# Reading a nanobody interface against a DUF5678 protein

The starting design is a 116-residue nanobody (VHH) modelled against a strand and neighbouring helices of its target, a DUF5678 domain-containing protein from Pseudoxanthomonas.

Target: MASLHTRNSDATAQIVDIDAELAYWKTRLNEDTFQVVGATVGDLERCLKIGYDAYLLHHRQEFDEIAPSLRDRLQRHCPDTPIGWYRAQPIMRAVWQRLKPATPAGHV

Starting design: EVQLVESGGGLVQPGRSLTLSCAASGFTFSNYLMGWYRQAPGKQRELVAAIAPGGILIADSVKGRFTISRDNAKNSIYLQMNSLRPEDTALYYCAAENPGYERDYWGQGTQVTVSS

The two are predicted to dock like this:
């Protein structure tokens, strides 16, 4: 029986329908995580999208390893957002928890 | 220096196909998030598709019709656009983000117009 040898860097391993993902989060807007004073649904969607981009870039790392870079990304992409980093971080972490597999894909 | 140059846009009839290309210079693509965004008149810029080491993001409105791909030997990404519709009319931008989040790069855009 041949051993399983796969590359975790294969770009076609996960395909995410970003609109379906955002629709999922819209059903959860009543959770405390998403109750941010002054934030529109659009502000929350932009914050969520940063979480998705970060996962696809850094899926082999832990969230805490890249969190400072995410703070900088939030400021660049959403300079006028009412969602400050203290509130944005748990939103982005929730995205990572949703995307992260229970068992990693094959390893070399 | 980093540059992104889009090409392949044009005027086409509904139901036809186009392939957009984005050639990069000044860096190697293999560990970047690369993407296609579009902006239609009077609308906000929206993601069409993106590709990164961890997978692909795709907009529902183009799922099944558009395919993003990457050719590392040519430092290029592509957007194959099939079954084009008038609502796909937009200025299409190539974008890149490095893994360190140091800078976003954007092309100048290529116009796609779908009209009967």
């Amino acid at each position: 029986m041949a051993s399983l040898h796969t590359r975790n860097s294969d770009a076609t391993a996960q395909i995410v329908d970003i609109d379906a993902e955002l629709a999922y989060w819209k059903t959860r807007l009543n959770e405390d995580t998403f109750q941010v004073v002054g934030a529109t649904v659009g502000d929350l969607e932009r914050c969520l999208k940063i979480g998705y981009d970060a996962y696809l870039l850094h899926h082999r790392q832990e969230f805490d390893e890249i969190a400072p870079s995410l703070r900088d990304r939030l400021q660049r992409h959403c300079p006028d957002t009412p969602i400050g980093w203290y509130r944005a971080q748990p939103i982005m972490r929730a995205v990572w928890q949703r995307l992260k597999p229970a068992t990693p894909a094959g390893h070399v | 220096e980093v540059q992104l140059v889009e090409s392949g846009g044009g005027l086409v009839q509904p139901g036809r196909s186009l392939t957009l290309s984005c050639a990069a210079s000044g860096f190697t693509f293999s560990n970047y998030l690369m993407g296609w965004y579009r902006q239609a008149p009077g609308k906000q810029r929206e993601l069409v598709a993106a590709i990164a080491p961890g997978g692909i993001l795709i907009a529902d409105s183009v799922k099944g019709r558009f395919t993003i791909s990457r050719d590392n030997a040519k430092n290029s990404i592509y957007l194959q656009m099939n079954s084009l519709r008038p609502e796909d009319t937009a200025l299409y931008y190539c974008a890149a983000e490095n893994p360190g989040y140091e800078r976003d790069y954007w092309g100048q855009g290529t116009q796609v117009t779908v009209s009967s």

Numbering runs sequentially along each chain, with no antibody scheme. In the binder's CDR2, I56 and I58 pair backbone to backbone with target Q14, V16 and I18, while A52 and L57 rest on target L56. In CDR1, L33 lies against target D53 and L57. CDR3 sets Y101 among the target's helices and forms salt bridges from E97 and D104 to target R73 and R76.

Every structure and change in binding here is predicted, not measured. Each trial makes a replacement in the parent sequence, the best design so far.

## Trial 1: E102->D

Problem: Is predicted binding lost with E102->D?

Solution: No, it's about the same, and the parent sequence stays. In CDR3, E102 has no steady partner, and the shorter aspartate only grazes target R76. Keeping the charge at a loosely engaged position probably changes little.

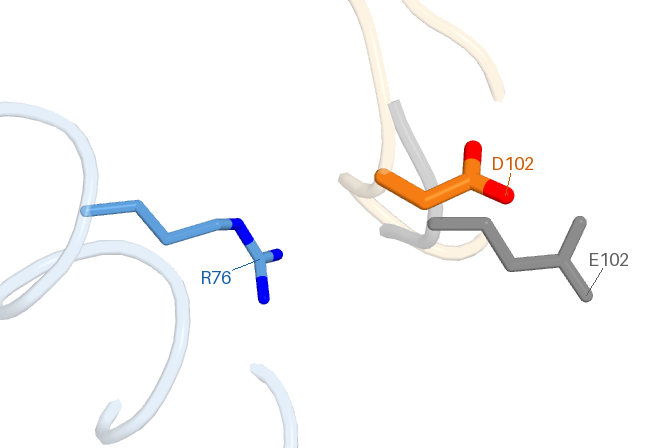
E102->D beside target R76, with the old side chain gray, the new one orange and the target blue. Only one of the repeated predictions is pictured each time, with dashes for its possible hydrogen bonds; the text counts only contacts that most of the models share.

## Trial 2: I56->L

Problem: Would I56->L be a gain or a loss for predicted binding?

Solution: A loss, so isoleucine stays. Either CDR2 residue pairs with the backbone of target Q14 and V16 and leans on target I15, and binder G54 even adds a backbone bond to target Q14. The contacts don't explain the decline, though β-branched isoleucine may better support a strand conformation.

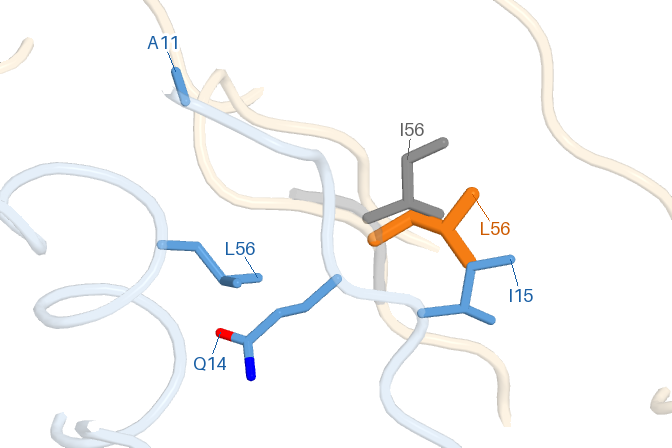
I56->L with target A11, Q14, I15 and L56.

## Trial 3: Y101->W

Problem: Identify the impact of Y101->W on modelled binding strength.

Solution: It is essentially unaffected, and tyrosine stays. Both CDR3 rings contact target A54, L57, L70 and R73. Tryptophan also reaches target I50 and D53 and hydrogen-bonds to H58, but gives up packing against H58 and S69. The exchanges appear to cancel.

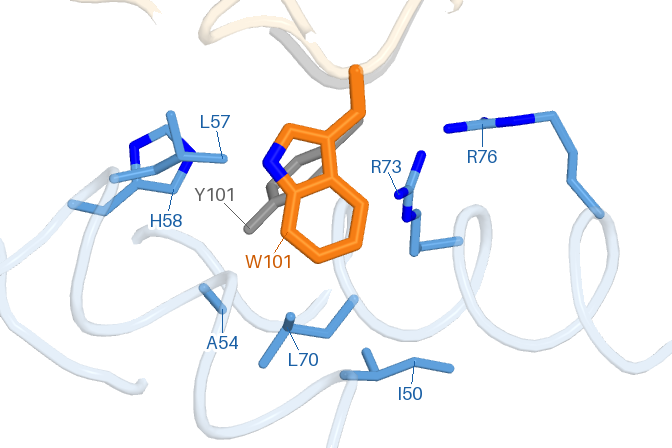
Y101->W among target I50, A54, L57, H58, L70, R73 and R76.

## Trial 4: L33->N

Problem: Is binding expected to be lost with L33->N?

Solution: Yes, predicted binding declines sharply, and the replacement is dropped. The CDR1 leucine covers target D53 and L57, whereas the asparagine variant cannot be placed reliably. A polar amide is probably a poor partner for the target's leucine.

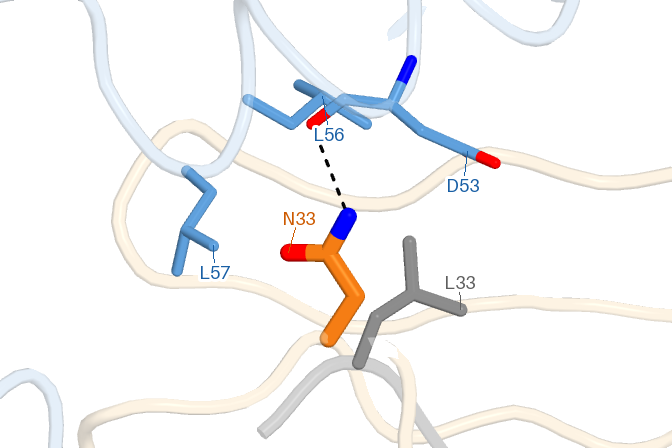
L33->N with target D53, L56 and L57.

## Trial 5: L33->I

Problem: Would L33->I be a gain or a loss for computed binding?

Solution: Neither one, so leucine stays. Isoleucine keeps target D53 but loses target L57, which binder N98 picks up. Binder E97 also moves its salt bridge from target R73 to K49. The interface seems able to adjust as long as this CDR1 position remains hydrophobic.

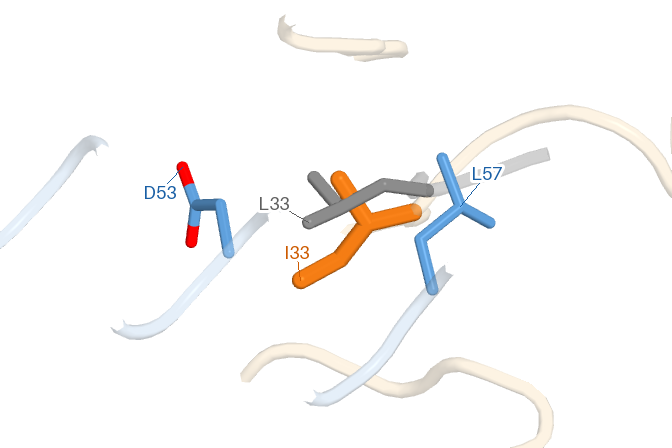
L33->I with target D53 and L57.

## Trial 6: P53->W

Problem: Identify the impact of P53->W on predicted binding strength.

Solution: It decreases greatly, and proline stays. This CDR2 residue only brushes target D10, A11, L56 and H59, yet tryptophan leaves no dependable binding arrangement. Its large, rigid ring may not fit so near the paired backbones.

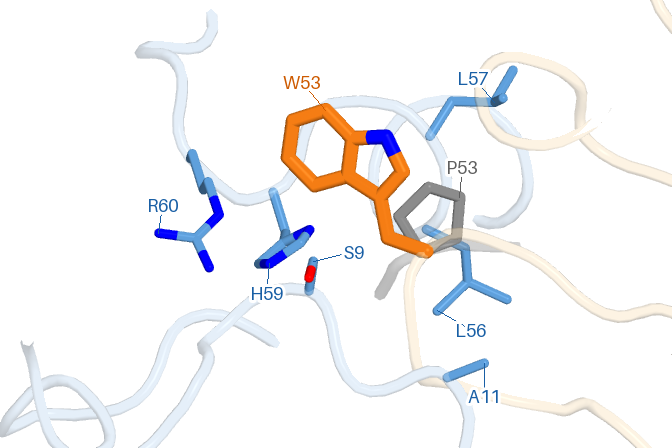
P53->W laid onto the earlier pose, with target S9, A11, L56, L57, H59 and R60.

## Trial 7: A52->I

Problem: Is modelled binding lost with A52->I?

Solution: Yes, it declines steeply, so alanine stays. Its methyl group in CDR2 sits directly on target L56, and with isoleucine the complex becomes uncertain. The extra bulk probably holds the surfaces apart, even though it is hydrophobic.

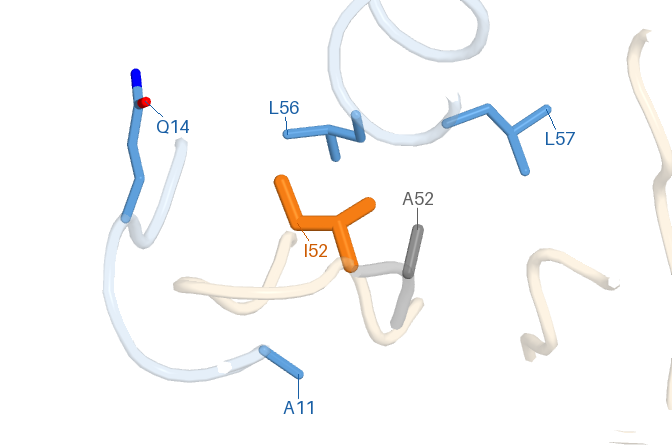
A52->I laid onto the earlier pose, with target A11, Q14, L56 and L57.

## Trial 8: G54->N

Problem: Would G54->N be a gain or a loss for predicted binding?

Solution: A large loss, and glycine stays. In CDR2, G54 bonds backbone to backbone with target L56, but the variant has no trustworthy placement. The turn may need glycine's small size or unusual backbone freedom.

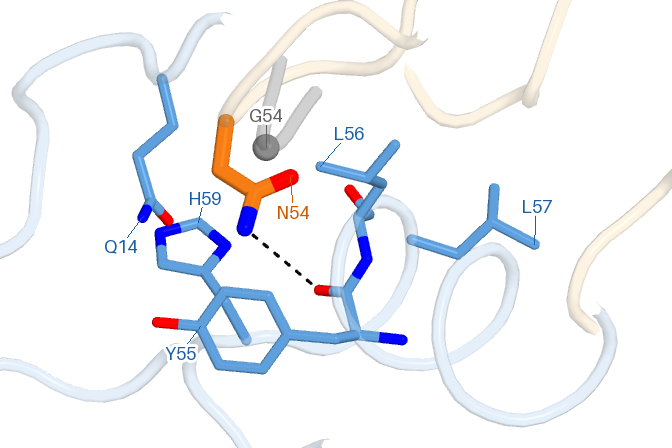
G54->N with target Q14, Y55, L56, L57 and H59.

## Trial 9: E97->Q

Problem: Identify the impact of E97->Q on computed binding strength.

Solution: It increases, and this variant becomes the parent sequence. The CDR3 glutamate forms a salt bridge with target R73. Glutamine still lies against that arginine and hydrogen-bonds to both it and target D53. An amide can donate as well as accept hydrogen bonds, which plausibly suits this patch of mixed charge better than an acid does.

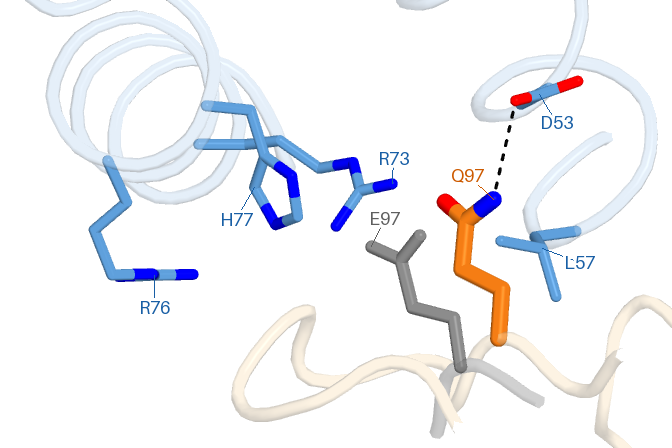
E97->Q with target D53, L57, R73, R76 and H77.

## Trial 10: A59->D

Problem: Is predicted binding lost with A59->D?

Solution: Yes, it declines severely, so alanine stays. At the end of CDR2, A59 skims target D17, I18 and D19, and with aspartate no convincing complex emerges. Repulsion is a likely cause, since binder D60 already sits beside those two target acids.

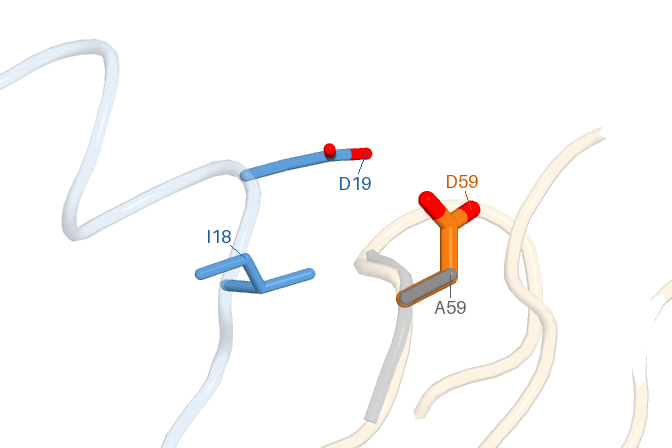
A59->D with target I18 and D19.

## Trial 11: L57->E

Problem: Would binder L57->E be a gain or a loss for modelled binding?

Solution: A heavy loss, and leucine stays. This CDR2 side chain nestles against target V16 and L56, while the glutamate variant finds no reliable fit. Burying a charge between nonpolar groups probably costs too much in lost hydration.

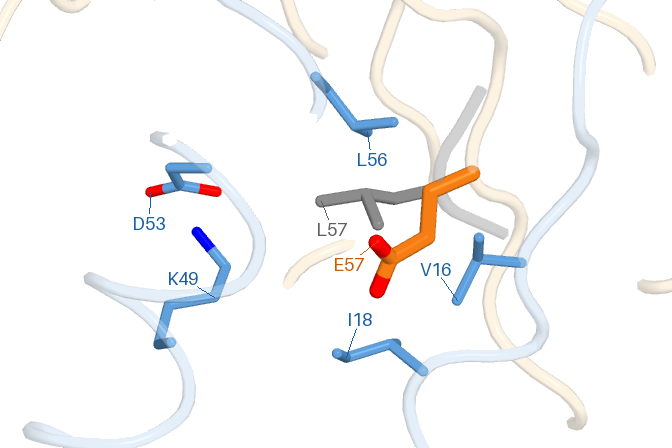
Binder L57->E laid onto the earlier pose, with target V16, I18, K49, D53 and L56.

## Trial 12: P53->M

Problem: Identify the impact of P53->M on expected binding strength.

Solution: It is about unchanged, and proline stays. Like proline, methionine only lightly meets target L56 and H59. Added packing elsewhere, including binder L57 on target Y52, brings no clear benefit. Proline is evidently not essential, and a flexible chain may bend away where tryptophan cannot.

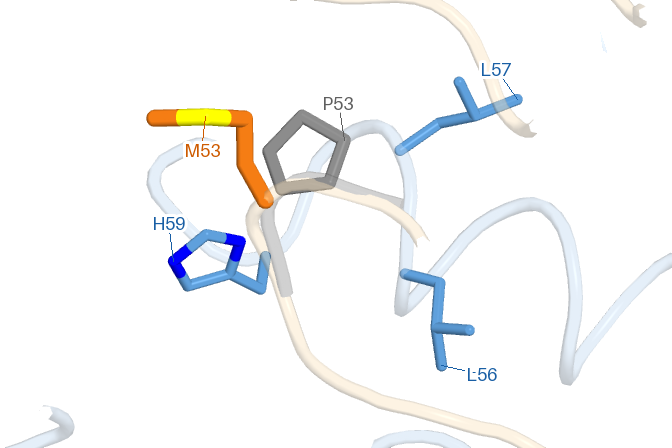
P53->M with target L56, L57 and H59.

## Trial 13: G54->V

Problem: Is computed binding lost with G54->V?

Solution: Yes, it falls sharply, and glycine stays. The parent sequence has a backbone bond to target L56 here, but the valine variant cannot be positioned with confidence. Since polar and nonpolar replacements both fare badly, space or backbone geometry is the likely constraint.

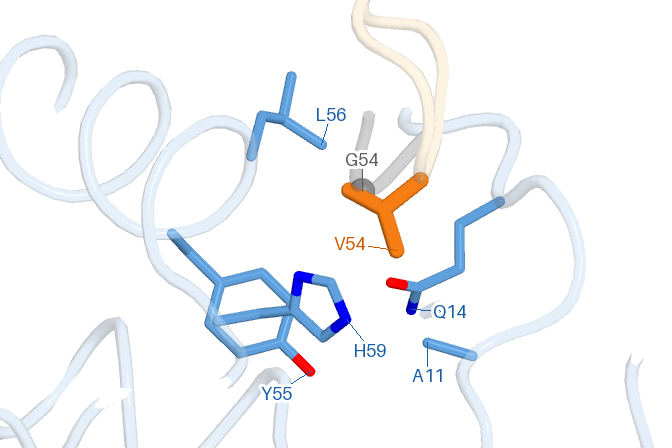
G54->V with target A11, Q14, Y55, L56 and H59.

## Trial 14: G55->D

Problem: Would G55->D be a gain or a loss for predicted binding?

Solution: A large loss, so the replacement is dropped. This CDR2 glycine makes only glancing contact with target A13, Q14 and L56, yet aspartate leaves the docking uncertain. It may distort or crowd the turn leading into the paired strand.

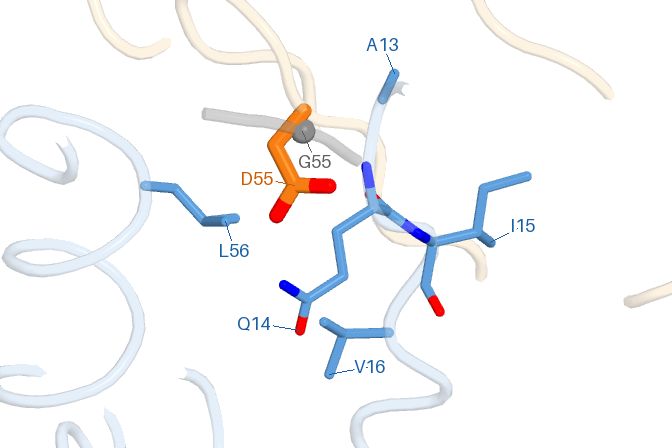
G55->D laid onto the earlier pose, with target A13, Q14, I15, V16 and L56.

## Trial 15: P99->S

Problem: Identify the impact of P99->S on modelled binding strength.

Solution: It increases, and S99 joins Q97 in the parent sequence. The CDR3 proline has a backbone hydrogen bond to target H58. Serine also bonds to that histidine and settles against target A54. Binder L33, A52 and L57 gain packing, while Q97 loses its bond to target D53 and its packing on R73. A small, more flexible polar residue may let the loop reseat.

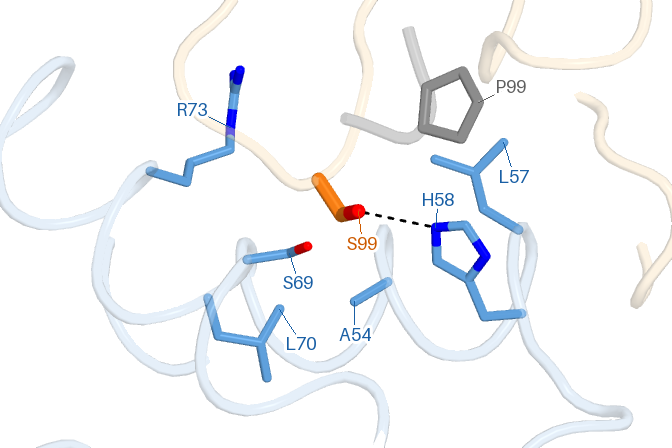
P99->S, the old binder laid onto the new pose, with target A54, L57, H58, S69, L70 and R73.

## Trial 16: Q97->F

Problem: Is predicted binding lost with Q97->F?

Solution: Yes, it declines, and glutamine stays. Q97 now only grazes target K49, D53, L57 and R73, and phenylalanine just skims the last two. Binder I56 and L57 lose their packing on target I15 and K49, respectively. A bulky nonpolar ring seems ill suited to these mostly charged neighbours.

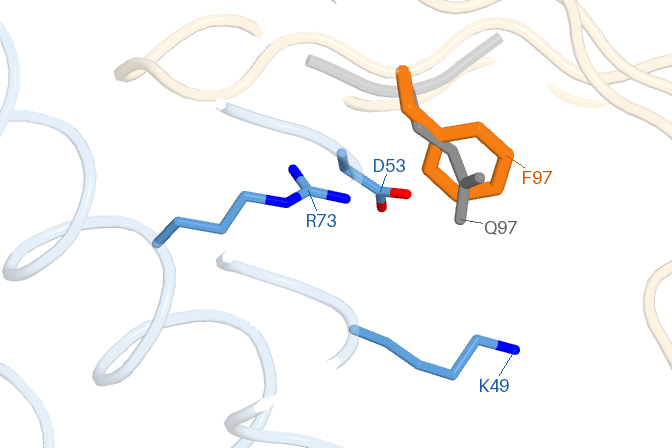
Q97->F with target K49, D53 and R73.

## Trial 17: S30->D

Problem: Would S30->D be a gain or a loss for computed binding?

Solution: A gain, and D30 enters the parent sequence. The CDR1 serine has no lasting target contact, and aspartate scarcely reaches target L57. Meanwhile, binder I58 stops packing against target D17. These contacts don't explain the improvement.

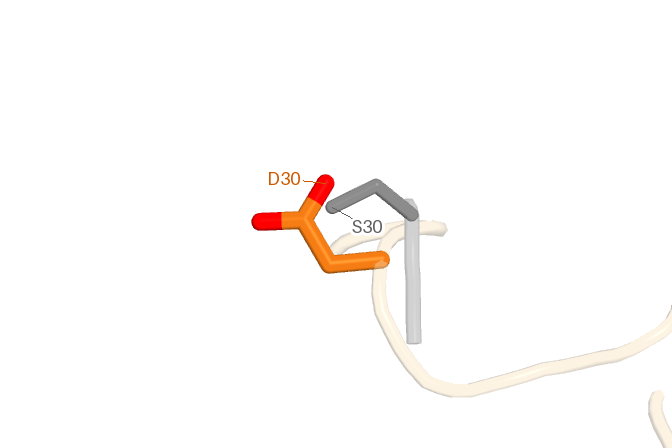
S30->D, with no target residue near enough to draw.

## Trial 18: Q97->F

Problem: Identify the impact of Q97->F on predicted binding strength with binder D30 present.

Solution: It decreases greatly, so glutamine stays. Its light contacts give way to phenylalanine packing on target R73, but binder Y101 loses both its packing and its backbone hydrogen bond with target R76. Binder L57 again leaves target K49. The ring appears to gain its contact at the expense of others.

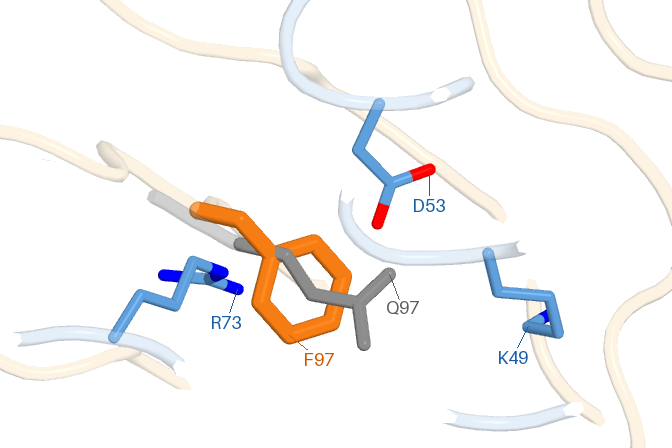
Q97->F beside target K49, D53 and R73.

## Trial 19: E102->D

Problem: Is modelled binding lost with E102->D in the current parent sequence?

Solution: Yes, it declines, and glutamate stays. E102 now makes backbone hydrogen bonds with target R73 and H77. Aspartate bonds to target R76 instead, and binder L47 loses target I18. A replacement that is neutral in the starting design probably matters here because this part of CDR3 has become engaged.

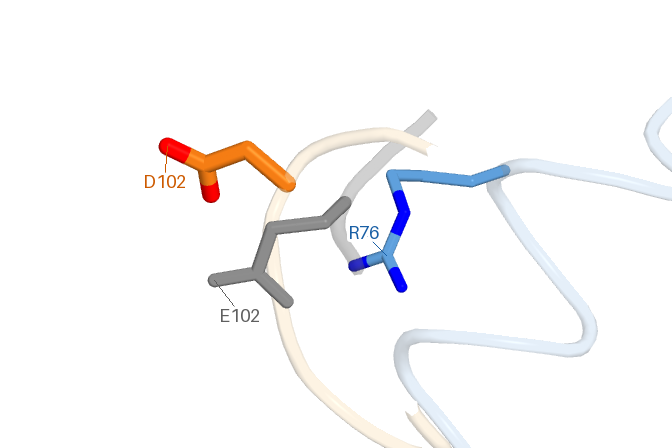
E102->D with target R76.

## The design with S30->D/E97->Q/P99->S

The best design carries S30->D/E97->Q/P99->S and is predicted to bind far better than the starting design, with a confidently modelled interface.

Final design: EVQLVESGGGLVQPGRSLTLSCAASGFTFDNYLMGWYRQAPGKQRELVAAIAPGGILIADSVKGRFTISRDNAKNSIYLQMNSLRPEDTALYYCAAQNSGYERDYWGQGTQVTVSS

CDR2 keeps its backbone pairing, while CDR3 sits differently: Y101 now rests on target D72 and R76, and D104 forms its salt bridge with target R73. In the framework, Y37 hydrogen-bonds to target K49, and K63 retains its salt bridge with target D17.

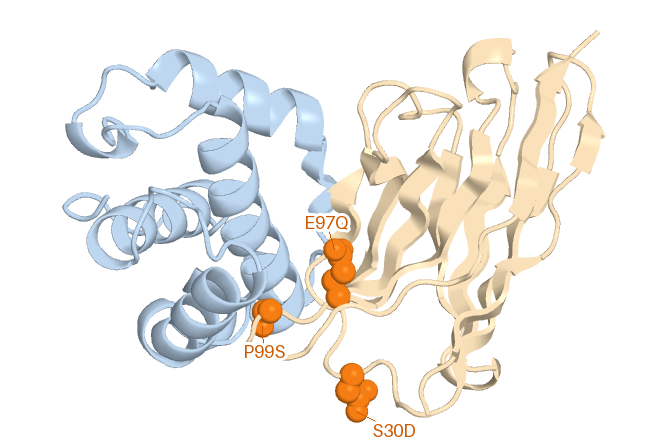
The final complex, with the target pale blue, the binder pale orange and the side chains changed by S30->D/E97->Q/P99->S as orange spheres.

## What this target wants from a binder

The predictions favor a compact CDR2 whose backbone pairs with target Q14, V16 and I18. On the binder, that means a small A52, glycines at 54 and 55, isoleucine over leucine at 56, and a hydrophobic L57 against target V16 and L56. Binder position 33 also favors a hydrophobic side chain, with leucine and isoleucine about equal.

Against the target's helices, the predictions favor a CDR3 with neutral, polar glutamine at 97, serine at 99 to meet target H58, and glutamate at 102 once that position is engaged. Tyrosine and tryptophan serve similarly at 101 in the starting design. Aspartate is favored at binder position 30, for unclear reasons.

The binder changes to avoid are added bulk at 52, 54 or 55, tryptophan at 53, phenylalanine at 97, asparagine at 33, and an acid at 57 or 59. Even positions that hardly touch the target can be among the least tolerant of change.